Changing a nanobody against an archaeal PHP domain protein

The target is a PHP domain-containing protein from Archaea, and the sequence here may be just one domain of it. The binder is a nanobody, a single antibody domain with three binding loops, CDR1 to CDR3.

Target sequence: MRARGLGAEIIVVHGETIVEPVIPGTNHVAVSCPEVDILAHPGLITVDDAELARENGVTLELSARKGHCLGNGHVAGVAREVGVPVVIDTDTHAPGDLLDYDMARRVGLGAGLDESEVEEALVKNPRKLLKGNGII

Starting nanobody: QVQLQESGGGLVQAGGSLRLSCAASAAIFRFFSMGWYRQAPGKERAAAAAAYRDGSTYAADSVKGRFTISRDNAKNTVYLQMNSLKPEDTAVYYCAAAKYPEFGFGYWGQGTQVTVSS

Predicted complex (target, then binder):
Amino acid sequence: MRARGLGAEIIVVHGETIVEPVIPGTNHVAVSCPEVDILAHPGLITVDDAELARENGVTLELSARKGHCLGNGHVAGVAREVGVPVVIDTDTHAPGDLLDYDMARRVGLGAGLDESEVEEALVKNPRKLLKGNGII
Amino acid sequence: QVQLQESGGGLVQAGGSLRLSCAASAAIFRFFSMGWYRQAPGKERAAAAAAYRDGSTYAADSVKGRFTISRDNAKNTVYLQMNSLKPEDTAVYYCAAAKYPEFGFGYWGQGTQVTVSS
Repeated sequence: MRARGLGAEIIVVHGETIVEPVIPGTNHVAVSCPEVDILAHPGLITVDDAELARENGVTLELSARKGHCLGNGHVAGVAREVGVPVVIDTDTHAPGDLLDYDMARRVGLGAGLDESEVEEALVKNPRKLLKGNGII
Repeated sequence: QVQLQESGGGLVQAGGSLRLSCAASAAIFRFFSMGWYRQAPGKERAAAAAAYRDGSTYAADSVKGRFTISRDNAKNTVYLQMNSLKPEDTAVYYCAAAKYPEFGFGYWGQGTQVTVSS
């Protein structure tokens, strides 16, 4: 209960990567789960699972981590097609770090996002996730 | 699959009252914010009221003081109590649900007609 109102904890599930063995179906279970907020590095996520993510409010995460980032282009493309929001993982704990921002911006551009989409992924979407009560 | 089921619309005279109901699946009711949008003839769909997951509520300026939204946890149902109805409240009313309304609503009801006669 408390986790969703004010200062709620963001629930992140690690998705199916393309570089490590991961249990098949992990993406599907995560996007079917209403309490999940972010599905990280979901590799070759299907359009059907991305549609479930959109419906259930699961945001997809592009990764800056070596290996995991190899799927970013696919994730960005599917997310754009379906209309599900994305965020970019900086793998840091300090918001506003200029080095982390510049690296994360380049990760987004390398995944095929334009500058506006990068701003959504790095700034606007994380703010919407933390806010919880949006414009209706 | 119907995830949200509206009821309670109808014809009412100005000054009257109606209560709309929106029954949801347990998962939607538990984890999502729920609200009501309305679309008057020739207008764009607009938000009327919402009950957020944290227990707070929203009402558009045009309906504040007249419309009250509430949740019934036993029935997984959201109600919109509409009092002091005016002809300009005539619209199709849609129940909607979203985890993050700013990202858009993932679930919509079929709509229920409310008609307020002079």

The site on the target takes in a loop from Cys33 to Asp37, a helical stretch around Glu55 and Asn56, Pro85, and a helix near the C-terminus that carries Asn125, Lys128, Leu129 and Lys131. Numbering runs sequentially along each chain and follows no antibody scheme. Every structure and every effect on binding described here is computed, and none is measured. Each variant is made from the best design so far, called the working design, and compared with it.

Variant 1 changes Ala50 to Leu, Arg53 to Asp and Tyr100 to Phe. Ala50 rests on the target's Ile136, and Arg53 lies against the like-charged target Arg4. Tyr100 hydrogen bonds to the target's Asp37 and packs on Leu129 and Gly132. Think of this set as a large downgrade to predicted binding. No reliable pose emerges, so new contacts cannot be read. Phe lacks the hydroxyl that could bond to Asp37, but any of the three changes may be responsible.

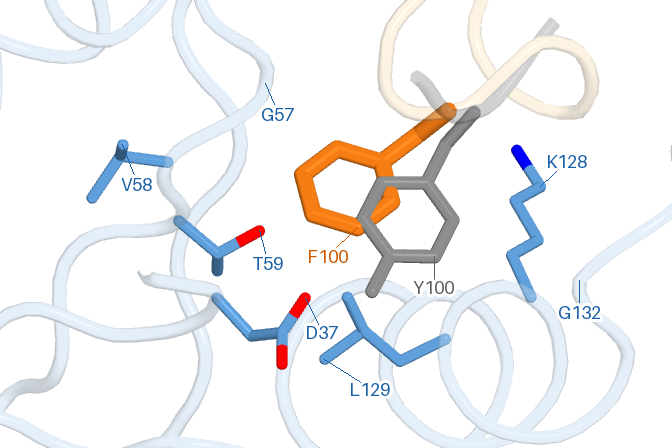
Tyr100 to Phe, overlaid on the earlier pose near target Asp37, Leu129 and Gly132, with the old side chain gray, the new one orange and target residues blue. In every panel, a dashed line is a polar contact in that particular model; the text follows the consensus of the predictions, so the two can differ.

Variant 2 changes Phe32 to Glu, Glu102 to Met and Phe105 to Trp. Phe32 packs on the target's Pro34 and Asn56, Glu102 forms a salt bridge with target Lys131, and Phe105 touches target Ile136. In the prediction, this variant underperforms the working design. Its placement is uncertain, though trading an aromatic ring for a charge and removing a salt bridge are both plausible costs.

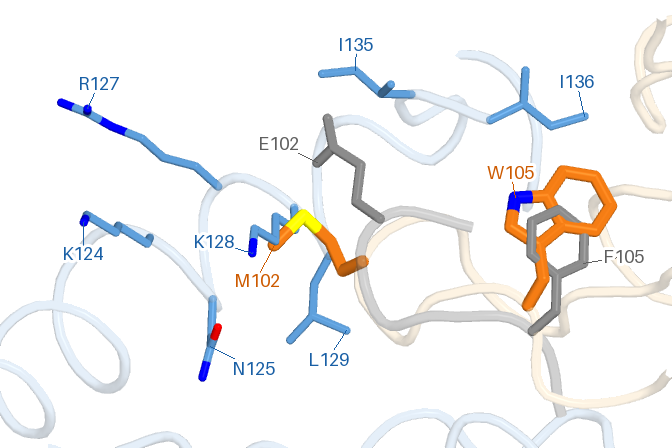
Glu102 to Met and Phe105 to Trp, overlaid on the earlier pose near target Lys128, Ile135 and Ile136.

Variant 3 changes Ala98 to Gly and Pro101 to Val, both in CDR3. Ala98 has no consistent target contact, and Pro101 only grazes the target's Gly132, Gly134 and Ile135. According to the structural model, the pair sharply decreases binding. There is no dependable pose, and the old contacts explain little. Both changes give the backbone more freedom, which may unsettle the loop.

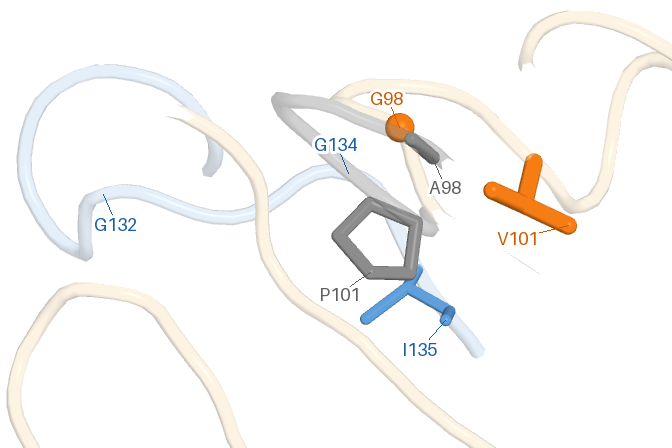
Pro101 to Val and Ala98 to Gly, with target Gly132, Gly134 and Ile135.

Variant 4 changes only Tyr52 to His, in CDR2, where the tyrosine hydrogen bonds to the backbone of the target's Gly134. For predicted binding the change is beneficial, and this becomes the working design. His52 keeps that bond and adds packing against target Asn133. The smaller ring may fit this stretch more closely in the present pose.

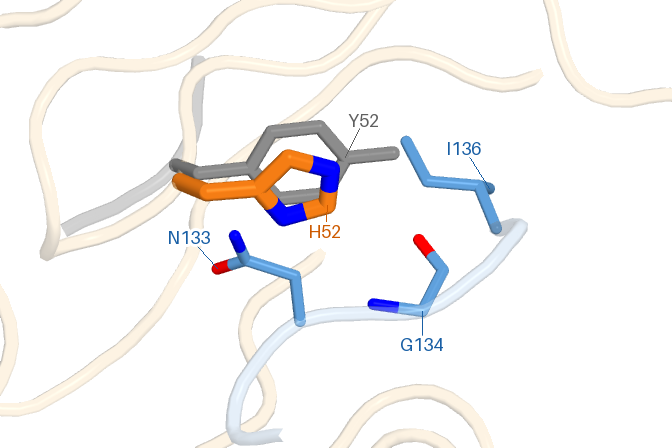
Tyr52 to His, with target Asn133, Gly134 and Ile136.

Variant 5 changes Phe103 to Asp, Gly106 to Leu and Tyr107 to Arg. Phe103 sits among the target's Pro85, Asn125, Lys128 and Leu129. Gly106 brushes target Glu55, while Tyr107 packs on that residue and hydrogen bonds to target Asn56. Assessed by computation, the binder falls far behind the working design. The model cannot place it with confidence. A carboxylate probably suits the largely nonpolar surface around Phe103 poorly, although the other changes could also contribute.

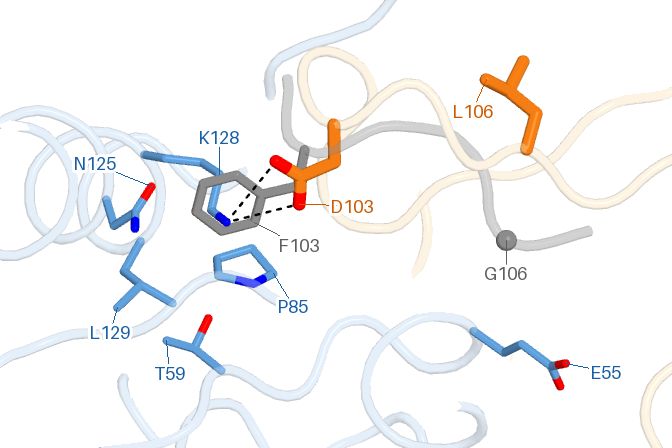
Phe103 to Asp and Gly106 to Leu, with target Glu55, Pro85, Asn125, Lys128 and Leu129.

Variant 6 changes Pro101 to Tyr and Phe103 to Leu. The proline lightly touches the target's Gly132 and Ile135, and the phenylalanine covers the patch around target Pro85 and Leu129. The modelled grip on the target is greatly loosened, and no clear pose remains. Leu is hydrophobic but lacks a broad, flat ring, and Tyr replaces a backbone restraint with bulk. Either could matter.

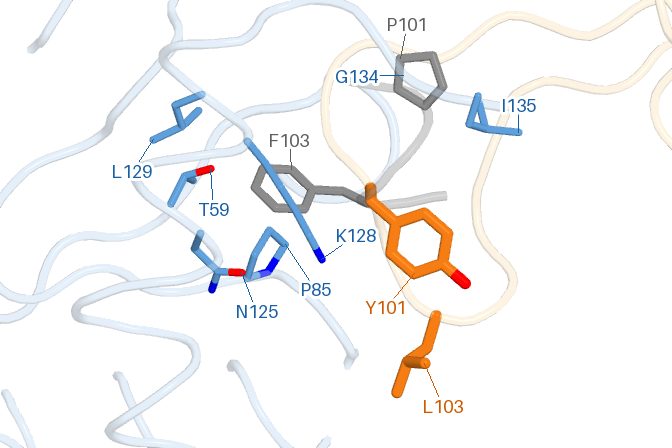
Pro101 to Tyr and Phe103 to Leu, overlaid on the earlier pose near target Pro85, Lys128, Leu129 and Ile135.

Variant 7 changes Phe32 to Tyr, Phe103 to Leu and Tyr107 to Gln. These rings pack, respectively, on the target's Pro34 and Asn56, its Pro85 patch, and its Glu55. Think of the combination as a major step down in expected binding. The pose is again unresolved. Losing two aromatic contacts at once is a likely burden, but no single change is isolated.

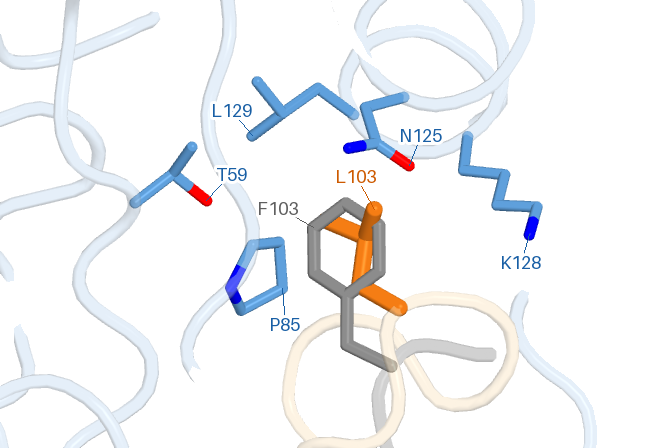
Phe103 to Leu, with target Pro85, Asn125, Lys128 and Leu129.

Variant 8 changes Ala50 to Leu and Pro101 to Tyr. Ala50 touches the target's Ile136, and Pro101 skims target Gly132 and Ile135. The variant's predicted standing is far below the working design, with no trustworthy pose. Both new side chains are larger and may crowd the target's C-terminal end.

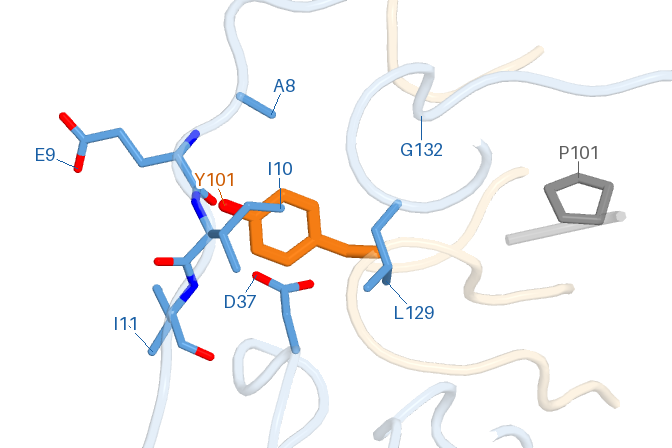
Pro101 to Tyr, overlaid on the earlier pose near target Asp37, Leu129 and Gly132.

Variant 9 changes Asp54 to Glu, Tyr100 to Asn and Phe105 to Val. Asp54 hydrogen bonds to the target's Asn133, Tyr100 bridges target Asp37 and the Leu129 region, and Phe105 leans on target Ile136. According to the model, the set increases binding, and all three changes enter the working design. Asn100 now hydrogen bonds to the backbone of target Lys128. Glu54 only grazes Asn133, and Val105 has a faint contact with target Arg54. A short amide is well suited to bonding with a helix backbone, which may help, but the credit belongs to the set.

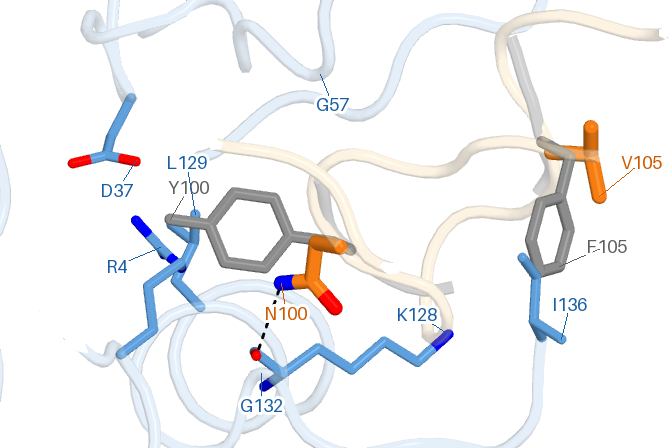
Tyr100 to Asn and Phe105 to Val, with target Asp37, Lys128, Leu129 and Ile136.

Variant 10 changes Glu102 to Asp. The glutamate packs on the target's Lys128 and pairs with its Lys131. For predicted binding the change is essentially inconsequential, and Glu stays. Asp102 still touches Lys128 but exchanges the salt bridge for hydrogen bonds to the backbone of target Gly132 and Gly134. These may compensate, and the negative charge remains near the lysines.

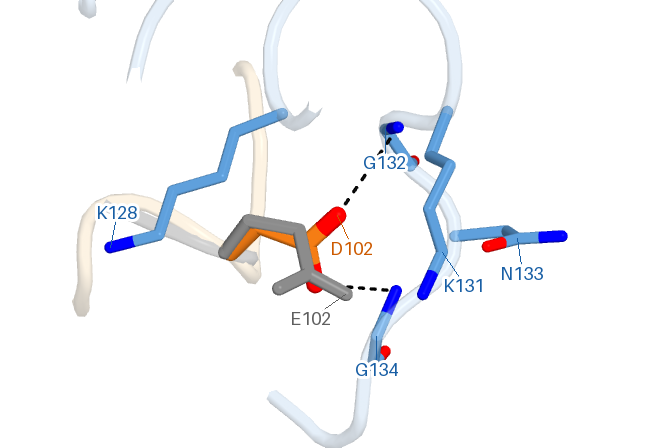
Glu102 to Asp, with target Lys128, Lys131, Gly132 and Gly134.

Variant 11 changes His52 to Tyr, Glu54 to Asp and Ala98 to Gly. His52 by now only brushes the target from Asn133 to Ile136, Glu54 grazes target Asn133, and Ala98 makes no steady contact. On assessment, the modelled binder greatly underperforms the working design and has no settled pose. Such light contacts do not explain this. Gly98 also appears in variant 3, which casts suspicion on it without isolating it.

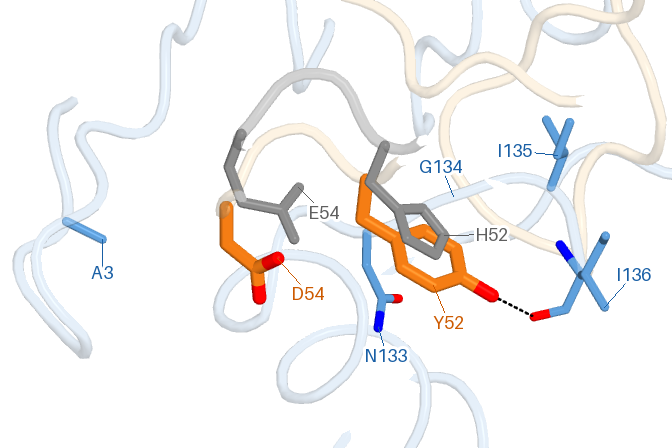
His52 to Tyr and Glu54 to Asp, with target Asn133, Gly134, Ile135 and Ile136.

Variant 12 changes Glu102 to Gln, removing the charge from the residue that meets the target's Lys128 and Lys131 while keeping its size. The predicted grip is loosened. The pose shifts, and Gln102 packs on target Pro85 and Lys128 with no salt bridge. The binder's Ser33, Arg53 and Lys99 gain hydrogen bonds to the target backbone, but its Asn100 loses the bond to Lys128, and Phe103 leaves Asn125 and Lys128. Since Asp is tolerated and Gln is worse, negative charge probably helps hold CDR3 against this helix.

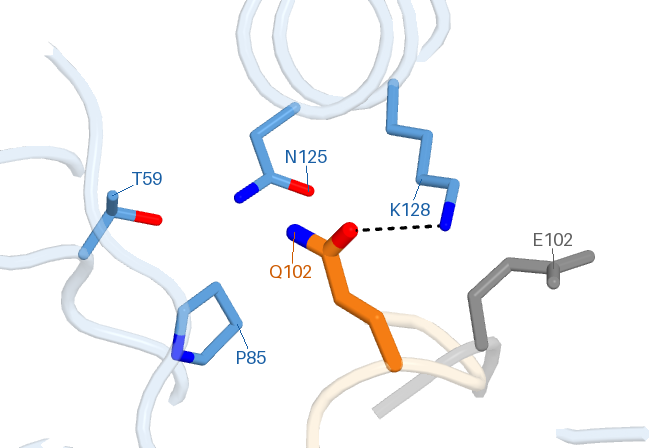
Glu102 to Gln, with the old binder overlaid on the new pose near target Pro85, Asn125 and Lys128.

Variant 13 changes Phe29 to Gln, Phe32 to Ile and Asn100 to Lys. Phe29 has no lasting target contact, Phe32 packs on the target's Asn56, and Asn100 bonds to the backbone of target Lys128. Think of these as a steep downgrade to computed binding. No convincing pose results. Lys100 brings positive charge toward a lysine-bearing helix, and the two CDR1 changes may also disturb packing.

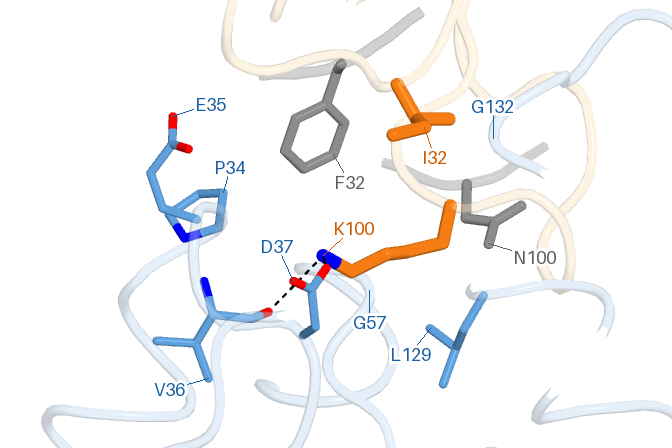
Asn100 to Lys and Phe32 to Ile, with target Pro34, Asp37, Leu129 and Gly132.

Variant 14 changes Asn100 to Tyr and Gly106 to Asp. Asn100 holds the target's Lys128 backbone, and Gly106 lightly touches target Arg54 and Glu55. The variant is predicted to underperform the working design by a wide margin, and its pose is uncertain. Tyr100 is compatible with a defined pose in earlier designs, so Asp106 is a reasonable suspect, adding bulk and a like charge near Glu55. Losing the Asn100 bond may also count.

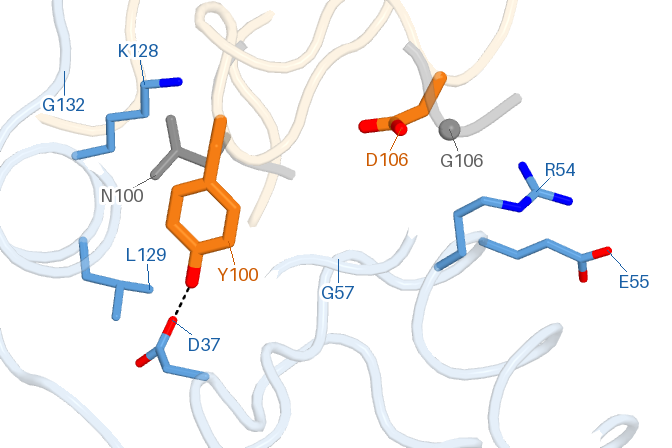
Asn100 to Tyr and Gly106 to Asp, with target Asp37, Arg54, Glu55 and Lys128.

Variant 15 changes Ala27 to Gly and His52 to Tyr. Ala27 packs on the target's Pro34, and His52 skims the target from Asn133 to Ile136. According to the structural model, the pair increases binding, and both changes are kept. The pose shifts, leaving Gly27 in only faint contact with Pro34 and Tyr52 with no consistent target contact. Their own contacts do not explain the gain, which may come from the repositioning. The earlier advantage of His52 may depend on its surroundings.

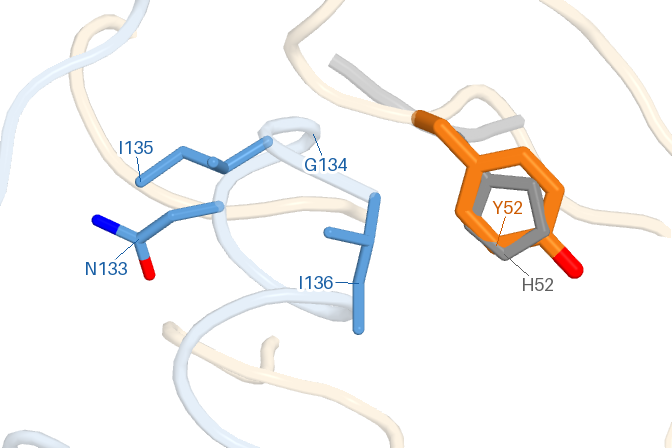
His52 to Tyr, with target Asn133, Gly134, Ile135 and Ile136.

Variant 15 is the best design overall, predicted to bind far better than the start and with a confidently modelled interface. Its net changes are Ala27 to Gly, Asp54 to Glu, Tyr100 to Asn and Phe105 to Val.

Final nanobody: QVQLQESGGGLVQAGGSLRLSCAASAGIFRFFSMGWYRQAPGKERAAAAAAYREGSTYAADSVKGRFTISRDNAKNTVYLQMNSLKPEDTAVYYCAAAKNPEFGVGYWGQGTQVTVSS

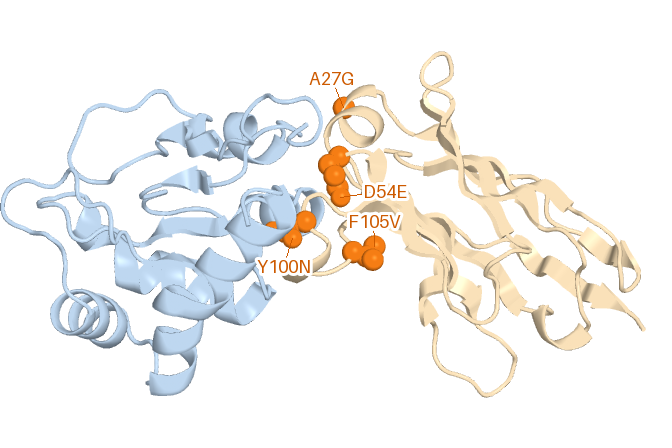
The whole final complex, with the target pale blue, the binder pale orange and side chains that differ from the start as orange spheres.

Against this target, the predictions favor an interface carried mainly by CDR3. On the target's C-terminal helix, they favor an acid at binder position 102 near Lys128 and Lys131, a phenylalanine at 103 over Pro85 and Leu129, and probably a short polar residue at 100 to bond with the Lys128 backbone. The binder's Lys99, never varied, hydrogen bonds to the backbone of target Pro34, Val36 and Asn56. Aromatic rings at binder positions 31, 32 and 107 cover target Pro34, Glu35, Glu55 and Asn56, while the binder's Arg53 bonds to target Gly132 and Asn133.

The clearest thing to avoid is neutralizing binder position 102. The predictions also disfavor variants that replace the binder's Phe32, Phe103 or Tyr107, enlarge Ala50 or Gly106, or alter Ala98 or Pro101. Those changes are only ever tested in combination, so each is a caution rather than a rule.